A nanobody against a probable Fe(2+)-trafficking protein

The surface this nanobody covers is made of a proline-rich loop and the helices beside it, where aromatic and aliphatic side chains lie among polar and charged ones. It belongs to a probable Fe(2+)-trafficking protein from Chloroflexota.

The target sequence: MTRETKTITVVQCVKLGQELPALDRPPFPGPLGQRIYDEISKYAYSQWQDQARLLINHYGLNMADPRSQEFLFEQMEAFLFDEGSGAAVAGAPVAGGKGGPARK

The starting nanobody: QLQLVESGGGLVQAGGSLRLSCTASGFSFMMGWFRQGPGKEREFVASIYLSSSTTYYADSVKGRFTISRDNAKNTLYLQMNSLKSEDTAVYYCAAYTFNPEGPLDFDEYWGKGTRVTVSS

Here is the predicted structure of the unmutated complex.
């Protein structure tokens, strides 16, 4: 019986601080999408996906509203790469001090 | 439901210029151009992040192609100068929107493509 060996791509995950499985592909092209692919594990990206759902529900974001998409894009970058919250991500929401979209 | 319509493709002699357009039916945080030459895989050409206007180019087109956007018309452009026969391809417009129910939280939208043929 012969097992097929699969190559698993790993990254040095800057969010979780260890070598972990990479995403299968960049989530989108361009500099941020490539940086995520190069520096963020699939596990850290999954944590962002959970955070995004919390943000959408908490603020009642409408994905058809450009301001909501710009907000989520900014939150993704901060969550994955922010020096201020990187160490305290496991099991807890991001502690940013100033959360959410700017109020009118 | 975002729809993308490319235009501006055609036949042009090497060294010539062509400008592609892509009209989008809605907002996305990132748009870009891809191309697929005969017998080749689809490849990235250029992208623009719409909030920051930051651009990125494949090495093969840097200095010759320029991506830009007209916010009032919700239209993406690709100005292609100094065209070469290797630029012959079907050019596709792509757009990305956040969708927490989609793969990796994004939806990916593609146009039907516009053909560019560069003759020598």
């Amino acid at each position: 019986m012969t097992r097929e060996t699969k190559t698993i791509t790993v990254v040095q995950c800057v969010k979780l601080g260890q070598e972990l499985p990479a995403l299968d592909r960049p989530p989108f092209p361009g500099p941020l999408g490539q940086r995520i692919y190069d520096e963020i594990s699939k596990y850290a990206y999954s944590q962002w996906q959970d955070q995004a759902r919390l943000l959408i529900n908490h603020y009642g974001l409408n994905m058809a509203d450009p301001r909501s998409q710009e907000f989520l894009f900014e939150q993704m970058e901060a969550f994955l790469f922010d020096e201020g919250s990187g160490a305290a991500v496991a099991g807890a929401p991001v502690a940013g001090g100033k959360g959410g979209p700017a109020r009118k | 439901q975002l729809q993308l319509v490319e235009s501006g493709g055609g036949l042009v002699q090497a060294g010539g210029s062509l400008r592609l357009s892509c009209t989008a039916s809605g907002f996305s945080f990132m748009m870009g151009w891809f191309r697929q030459g005969p017998g080749k895989e689809r490849e990235f050409v250029a992208s623009i992040y719409l909030s920051s206007s930051t651009t990125y180019y494949a090495d093969s087109v840097k200095g010759r192609f320029t991506i830009s956007r007209d916010n009032a018309k919700n239209t993406l452009y690709l100005q292609m100068n100094s065209l070469k026969s290797e630029d012959t391809a079907v050019y596709y417009c792509a757009a990305y929107t956040f969708n927490p129910e989609g793969p990796l939280d994004f939806d990916e939208y593609w146009g039907k493509g516009t053909r560019v043929t560069v003759s020598s």

Nothing here has been assayed; the structures and all effects on binding are a model's predictions.

The first mutant, F29L in the binder, ranks better than the starting design and is carried forward. The phenylalanine lies against target F28 and F73, whereas the leucine keeps F73 and sits along the helix at Q69 and E70. Binder M30 and F106 also reach target F73, although binder P100 and L104 give up some contacts. The smaller side chain may let its neighbors close around that ring.

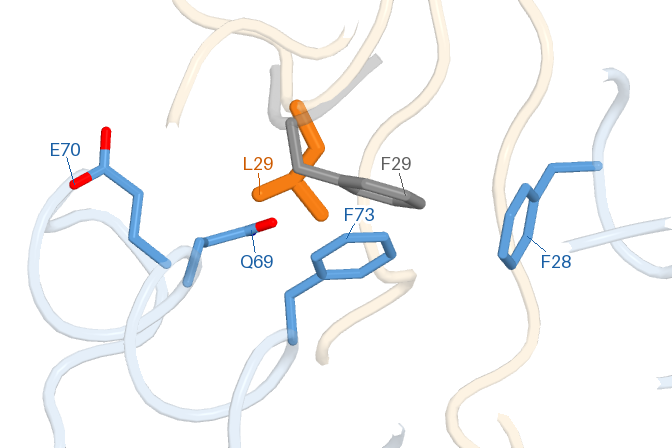
Binder change F29L, with the old side chain in gray, the new one in orange and target F28, Q69, E70 and F73 in blue. These views use one predicted model apiece and draw its polar contacts as dashes; a bond that most other predictions lack is treated as absent in the text.

F27Q, made on this design, ranks worse. The binder's ring rests on target P66 and Q69, while the glutamine only grazes P66. A hydrogen bond appears between binder S51 and target E70, but it apparently does not repay the nonpolar contact lost here and at binder Y49, F98 and F106.

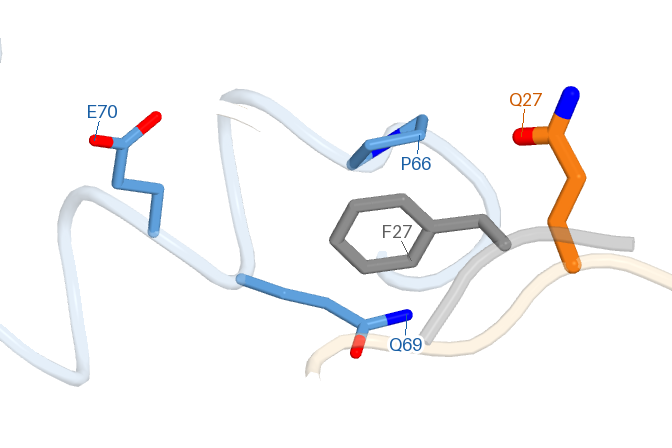
F27Q beside target P66, Q69 and E70.

The calculation disfavors L29M, so the leucine stays. Methionine still touches target Q69 and F73 but misses E70, as the original phenylalanine does. All three side chains are hydrophobic, which suggests that the compact, branched shape of leucine is what suits this stretch of helix.

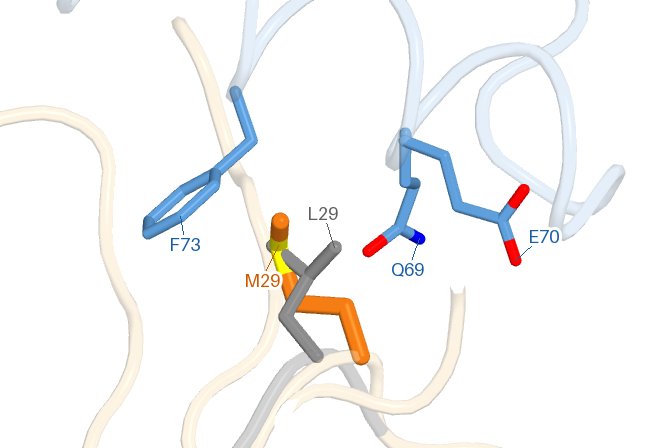
L29M with target Q69, E70 and F73.

With F98E, the design ranks far lower. Binder F98 sits among target M63, Q69, L72 and F73, and its backbone hydrogen-bonds to Q69. The glutamate mutant cannot be placed reliably on the target, so there are no new contacts to read. Putting a carboxylate into this largely nonpolar site would probably cost both the ring's packing and the charge's hydration.

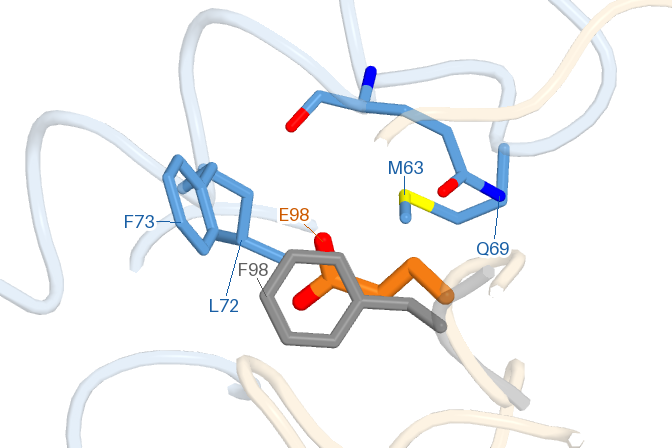
F98E laid onto the earlier design's pose, with target M63, Q69, L72 and F73.

L104W is inferior by the score. In the best design so far, binder L104 leans on target R53, while the tryptophan only brushes target Y45 and Q49. The larger ring seems to find nowhere to bury its extra surface.

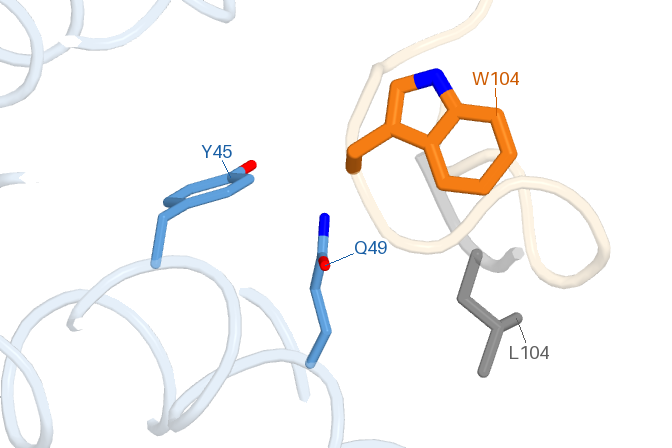
L104W near target Y45 and Q49, with the old binder laid onto the new pose.

The E108D mutant ranks lower. The binder's glutamate just reaches target R25, and the aspartate makes no lasting contact with the target. Since the charge is the same, the shorter reach toward the arginine is a plausible cause, though so faint a contact is thin evidence.

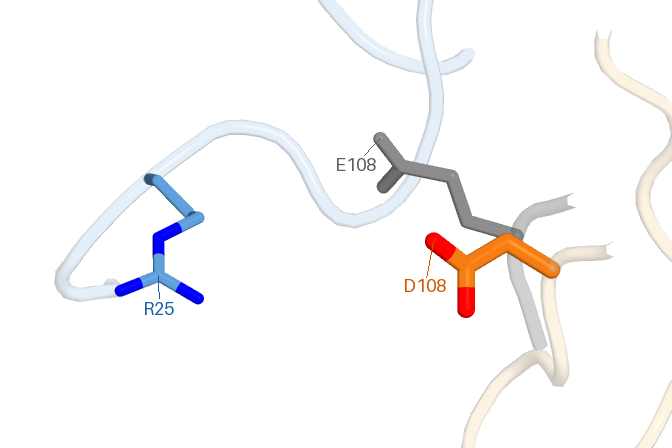
E108D and target R25.

F106I leaves the ranking about where it is, and the change is not kept. Isoleucine holds on to target F28 and M76 but lacks the phenylalanine's contact with F73. Meanwhile binder F98 picks up target M76, and binder Y49 slips off target L32. An aliphatic side chain appears able to do most of the ring's work on this hydrophobic patch.

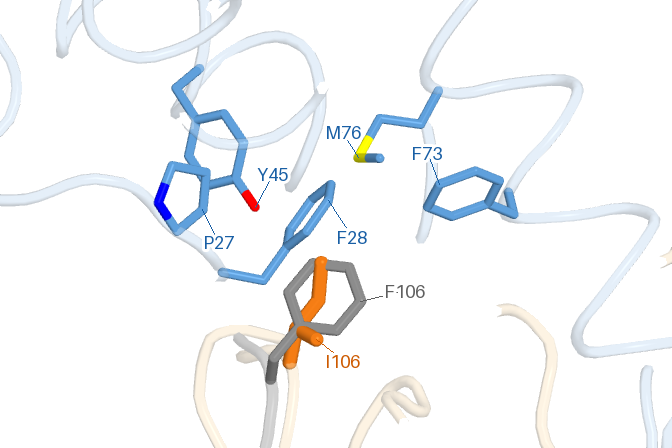
F106I among target P27, F28, Y45, F73 and M76.

T97Q ranks roughly level with the best design so far, which keeps its threonine. Either side chain makes only glancing contact with target Q69, so the longer amide seems to add nothing to the interface.

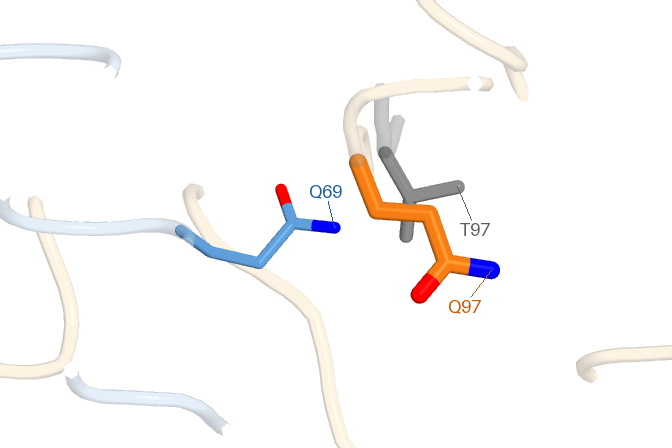
T97Q next to target Q69.

M30I is favored by the calculation and joins L29 in the best design so far. Isoleucine touches the same target residues as methionine, F28 and F73, so its own contacts do not explain the gain. Elsewhere, binder P100 regains target I56 and binder L104 settles against target R25 and P27, while binder F98 loses target F73. A stiffer, beta-branched side chain may seat the binder a little differently.

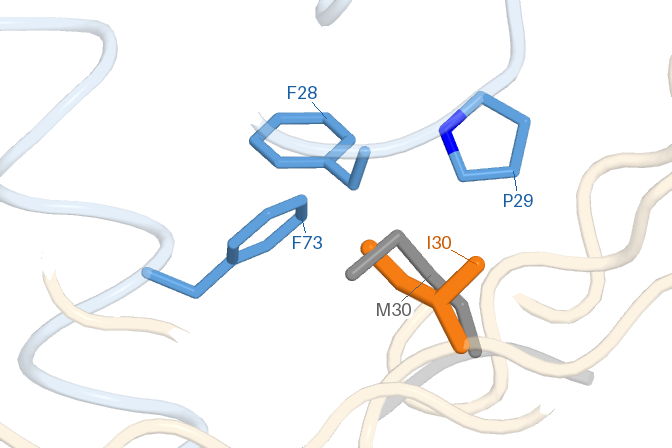
M30I with target F28, P29 and F73.

The E108Y mutant ranks far worse. In place of the glutamate's light touch on target R25, the tyrosine hydrogen-bonds to the backbone of target P26 and P27 and lies against P27 and P29. These added contacts do not account for the result, a reminder that a fuller-looking interface need not have stronger predicted binding.

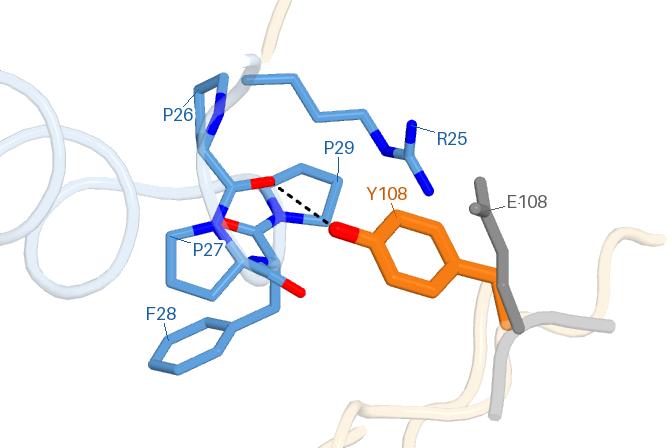
E108Y along target R25, P26, P27, F28 and P29.

L104E is strongly disfavored by the calculation. Binder L104 now nestles against target R25, P27 and Y45, with a hydrogen bond from its backbone to Y45. Glutamate trades all this for a salt bridge to R25. Binder E108 also pairs with that arginine and binder D105 takes up target Y45, but binder F98 and P100 lose their packing against target Q69 and M63, respectively. Salt bridges near solvent are probably poor compensation for the lost nonpolar contact.

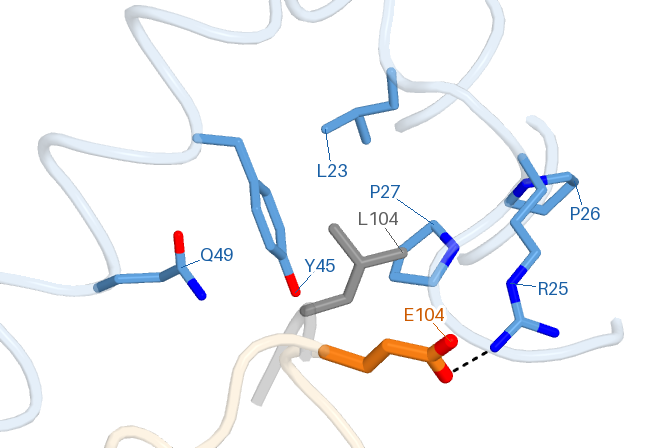
L104E with target L23, R25, P26, P27, Y45 and Q49.

Y56M ranks far higher and is carried forward with L29 and I30. Methionine covers target G30 and P31, just as the tyrosine does, and the one addition is binder T54 meeting target P31. A flexible side chain may mold better to the turn where the loop enters a helix, but the contacts alone do not explain so large a gain.

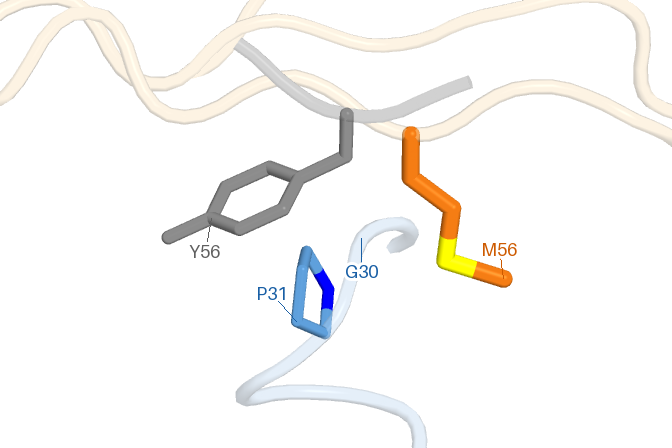
Y56M beside target G30 and P31.

At the same position, M56V ranks far lower than the methionine design. Valine reaches target P31 but not G30, and binder I30, S47 and Y49 all lose their packing against target P29. Both tyrosine and methionine span the turn, so valine may be too short, with consequences for the whole grip on the loop.

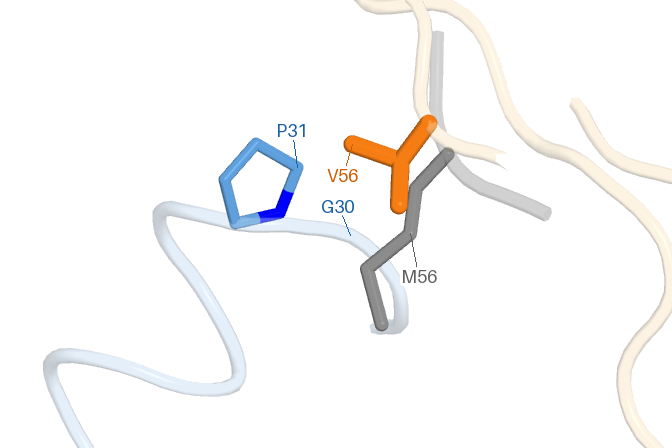
M56V beside target G30 and P31.

By the score, F27V is inferior. Valine keeps the phenylalanine's contact with target P66 but loses Q69, and binder F98 also stops packing against that glutamine, though binder D105 gains a hydrogen bond to target W48. Taken with F27Q, this suggests that the position needs a broad nonpolar face to cover P66 and Q69 together.

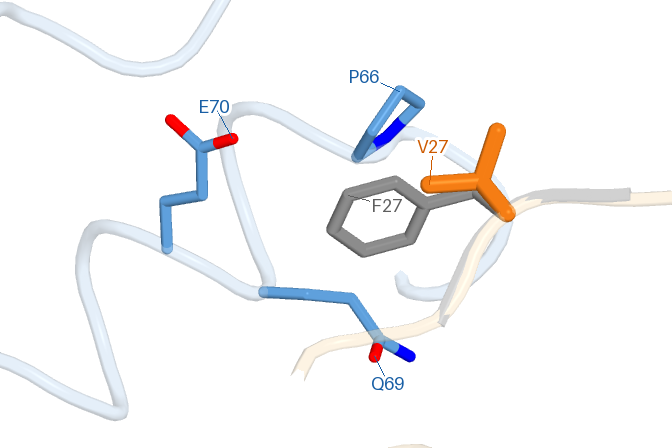
F27V with target P66, Q69 and E70.

Y96I ranks worse than the best design so far. The tyrosine touches target F28 and P29, whereas the isoleucine touches only F28, and the binder shifts on the target. Binder I30 comes away from target F28 and P29, binder F44 slides from target P29 to P31, and binder F34 meets target G30. The tyrosine ring may help hold the loop in register.

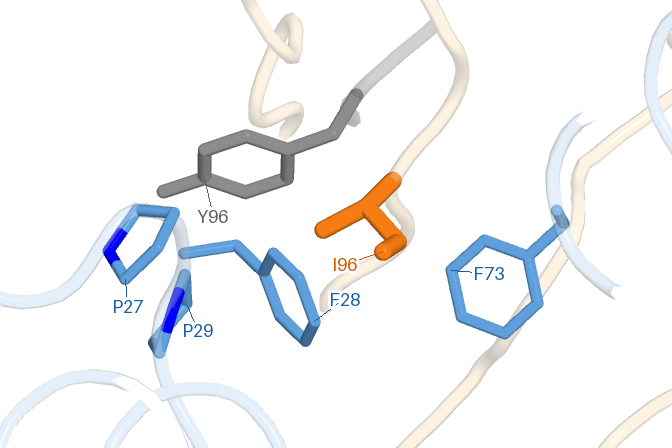
Y96I among target P27, F28, P29 and F73.

The calculation strongly disfavors Y49W. Binder Y49 lies along the target from F28 through L32, touches F73, and hydrogen-bonds to the backbone of target P29, G30, L32 and G33. With tryptophan, the model finds no dependable arrangement of the complex. The indole is probably too bulky for this niche, and it has no hydroxyl to offer the backbone.

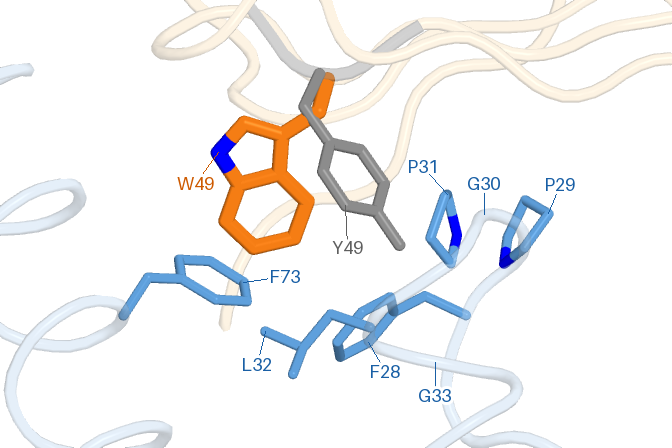
Y49W with target F28 through G33 and F73.

L104W, this time on the design carrying I30 and M56, again ranks lower. The leucine's contacts with target R25, P27 and Y45, including the backbone hydrogen bond, give way to tryptophan lying on the helix at target Q49 and R53. The same outcome in both backgrounds suggests that the large ring fits this site less well than leucine.

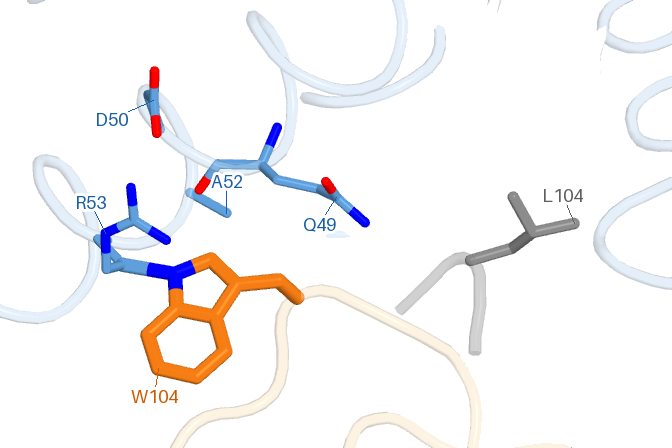
L104W near target Q49, D50, A52 and R53, with the old binder laid onto the new pose.

The Y49F mutant ranks far worse. Only the hydroxyl is removed, yet the ring loses its packing along the loop as well as the hydrogen bonds to the target backbone, retaining just target F73. Binder I30 also loses target P29. This isolates the hydroxyl, which appears to anchor the ring in the turn by satisfying the backbone's polar groups.

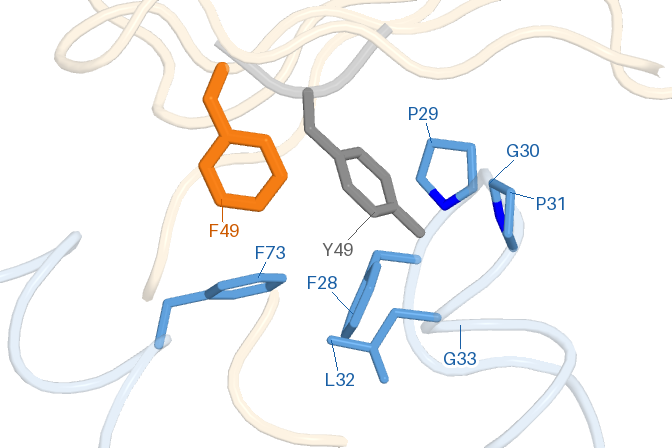
Y49F with target F28 through G33 and F73.

The best design overall carries F29L, M30I and Y56M. It ranks far better than the start, and its interface is predicted with confidence.

Its sequence: QLQLVESGGGLVQAGGSLRLSCTASGFSLIMGWFRQGPGKEREFVASIYLSSSTTMYADSVKGRFTISRDNAKNTLYLQMNSLKSEDTAVYYCAAYTFNPEGPLDFDEYWGKGTRVTVSS

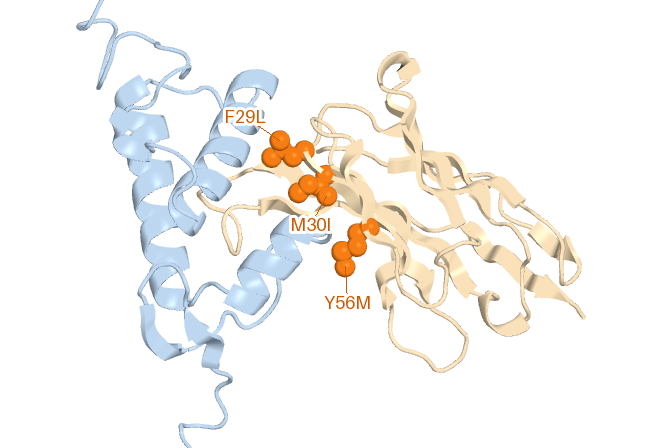
The whole final complex, with the target in pale blue, the binder in pale orange and the side chains that differ from the start as orange spheres.

The predictions favor a binder that grips the target's loop and turn from F28 to G33 while covering the nonpolar surface around target F73. At the turn, they call for tyrosine at binder position 49, with its hydroxyl on the target backbone, and a long, flexible methionine at 56 across target G30 and P31. Binder Y96 supports the loop at target F28 and P29. Around target F73, branched aliphatic residues are preferred, leucine at binder 29 and isoleucine at 30, while binder 106 accepts phenylalanine or isoleucine. Along the helix bearing target Q69, phenylalanines are favored at binder 27 and 98, and a moderately sized leucine at binder 104 suits target R25, P27 and Y45.

The predictions weigh most heavily against replacing binder Y49, even with another aromatic residue, putting a negative charge at 98 or 104, shortening 56 to valine, and placing tyrosine at 108, where glutamate does best of those tried. They also disfavor removing the rings at binder 27 and 96 or enlarging 104 to tryptophan. On this surface, the predicted gains come from adjusting the shape of hydrophobic side chains already at the interface.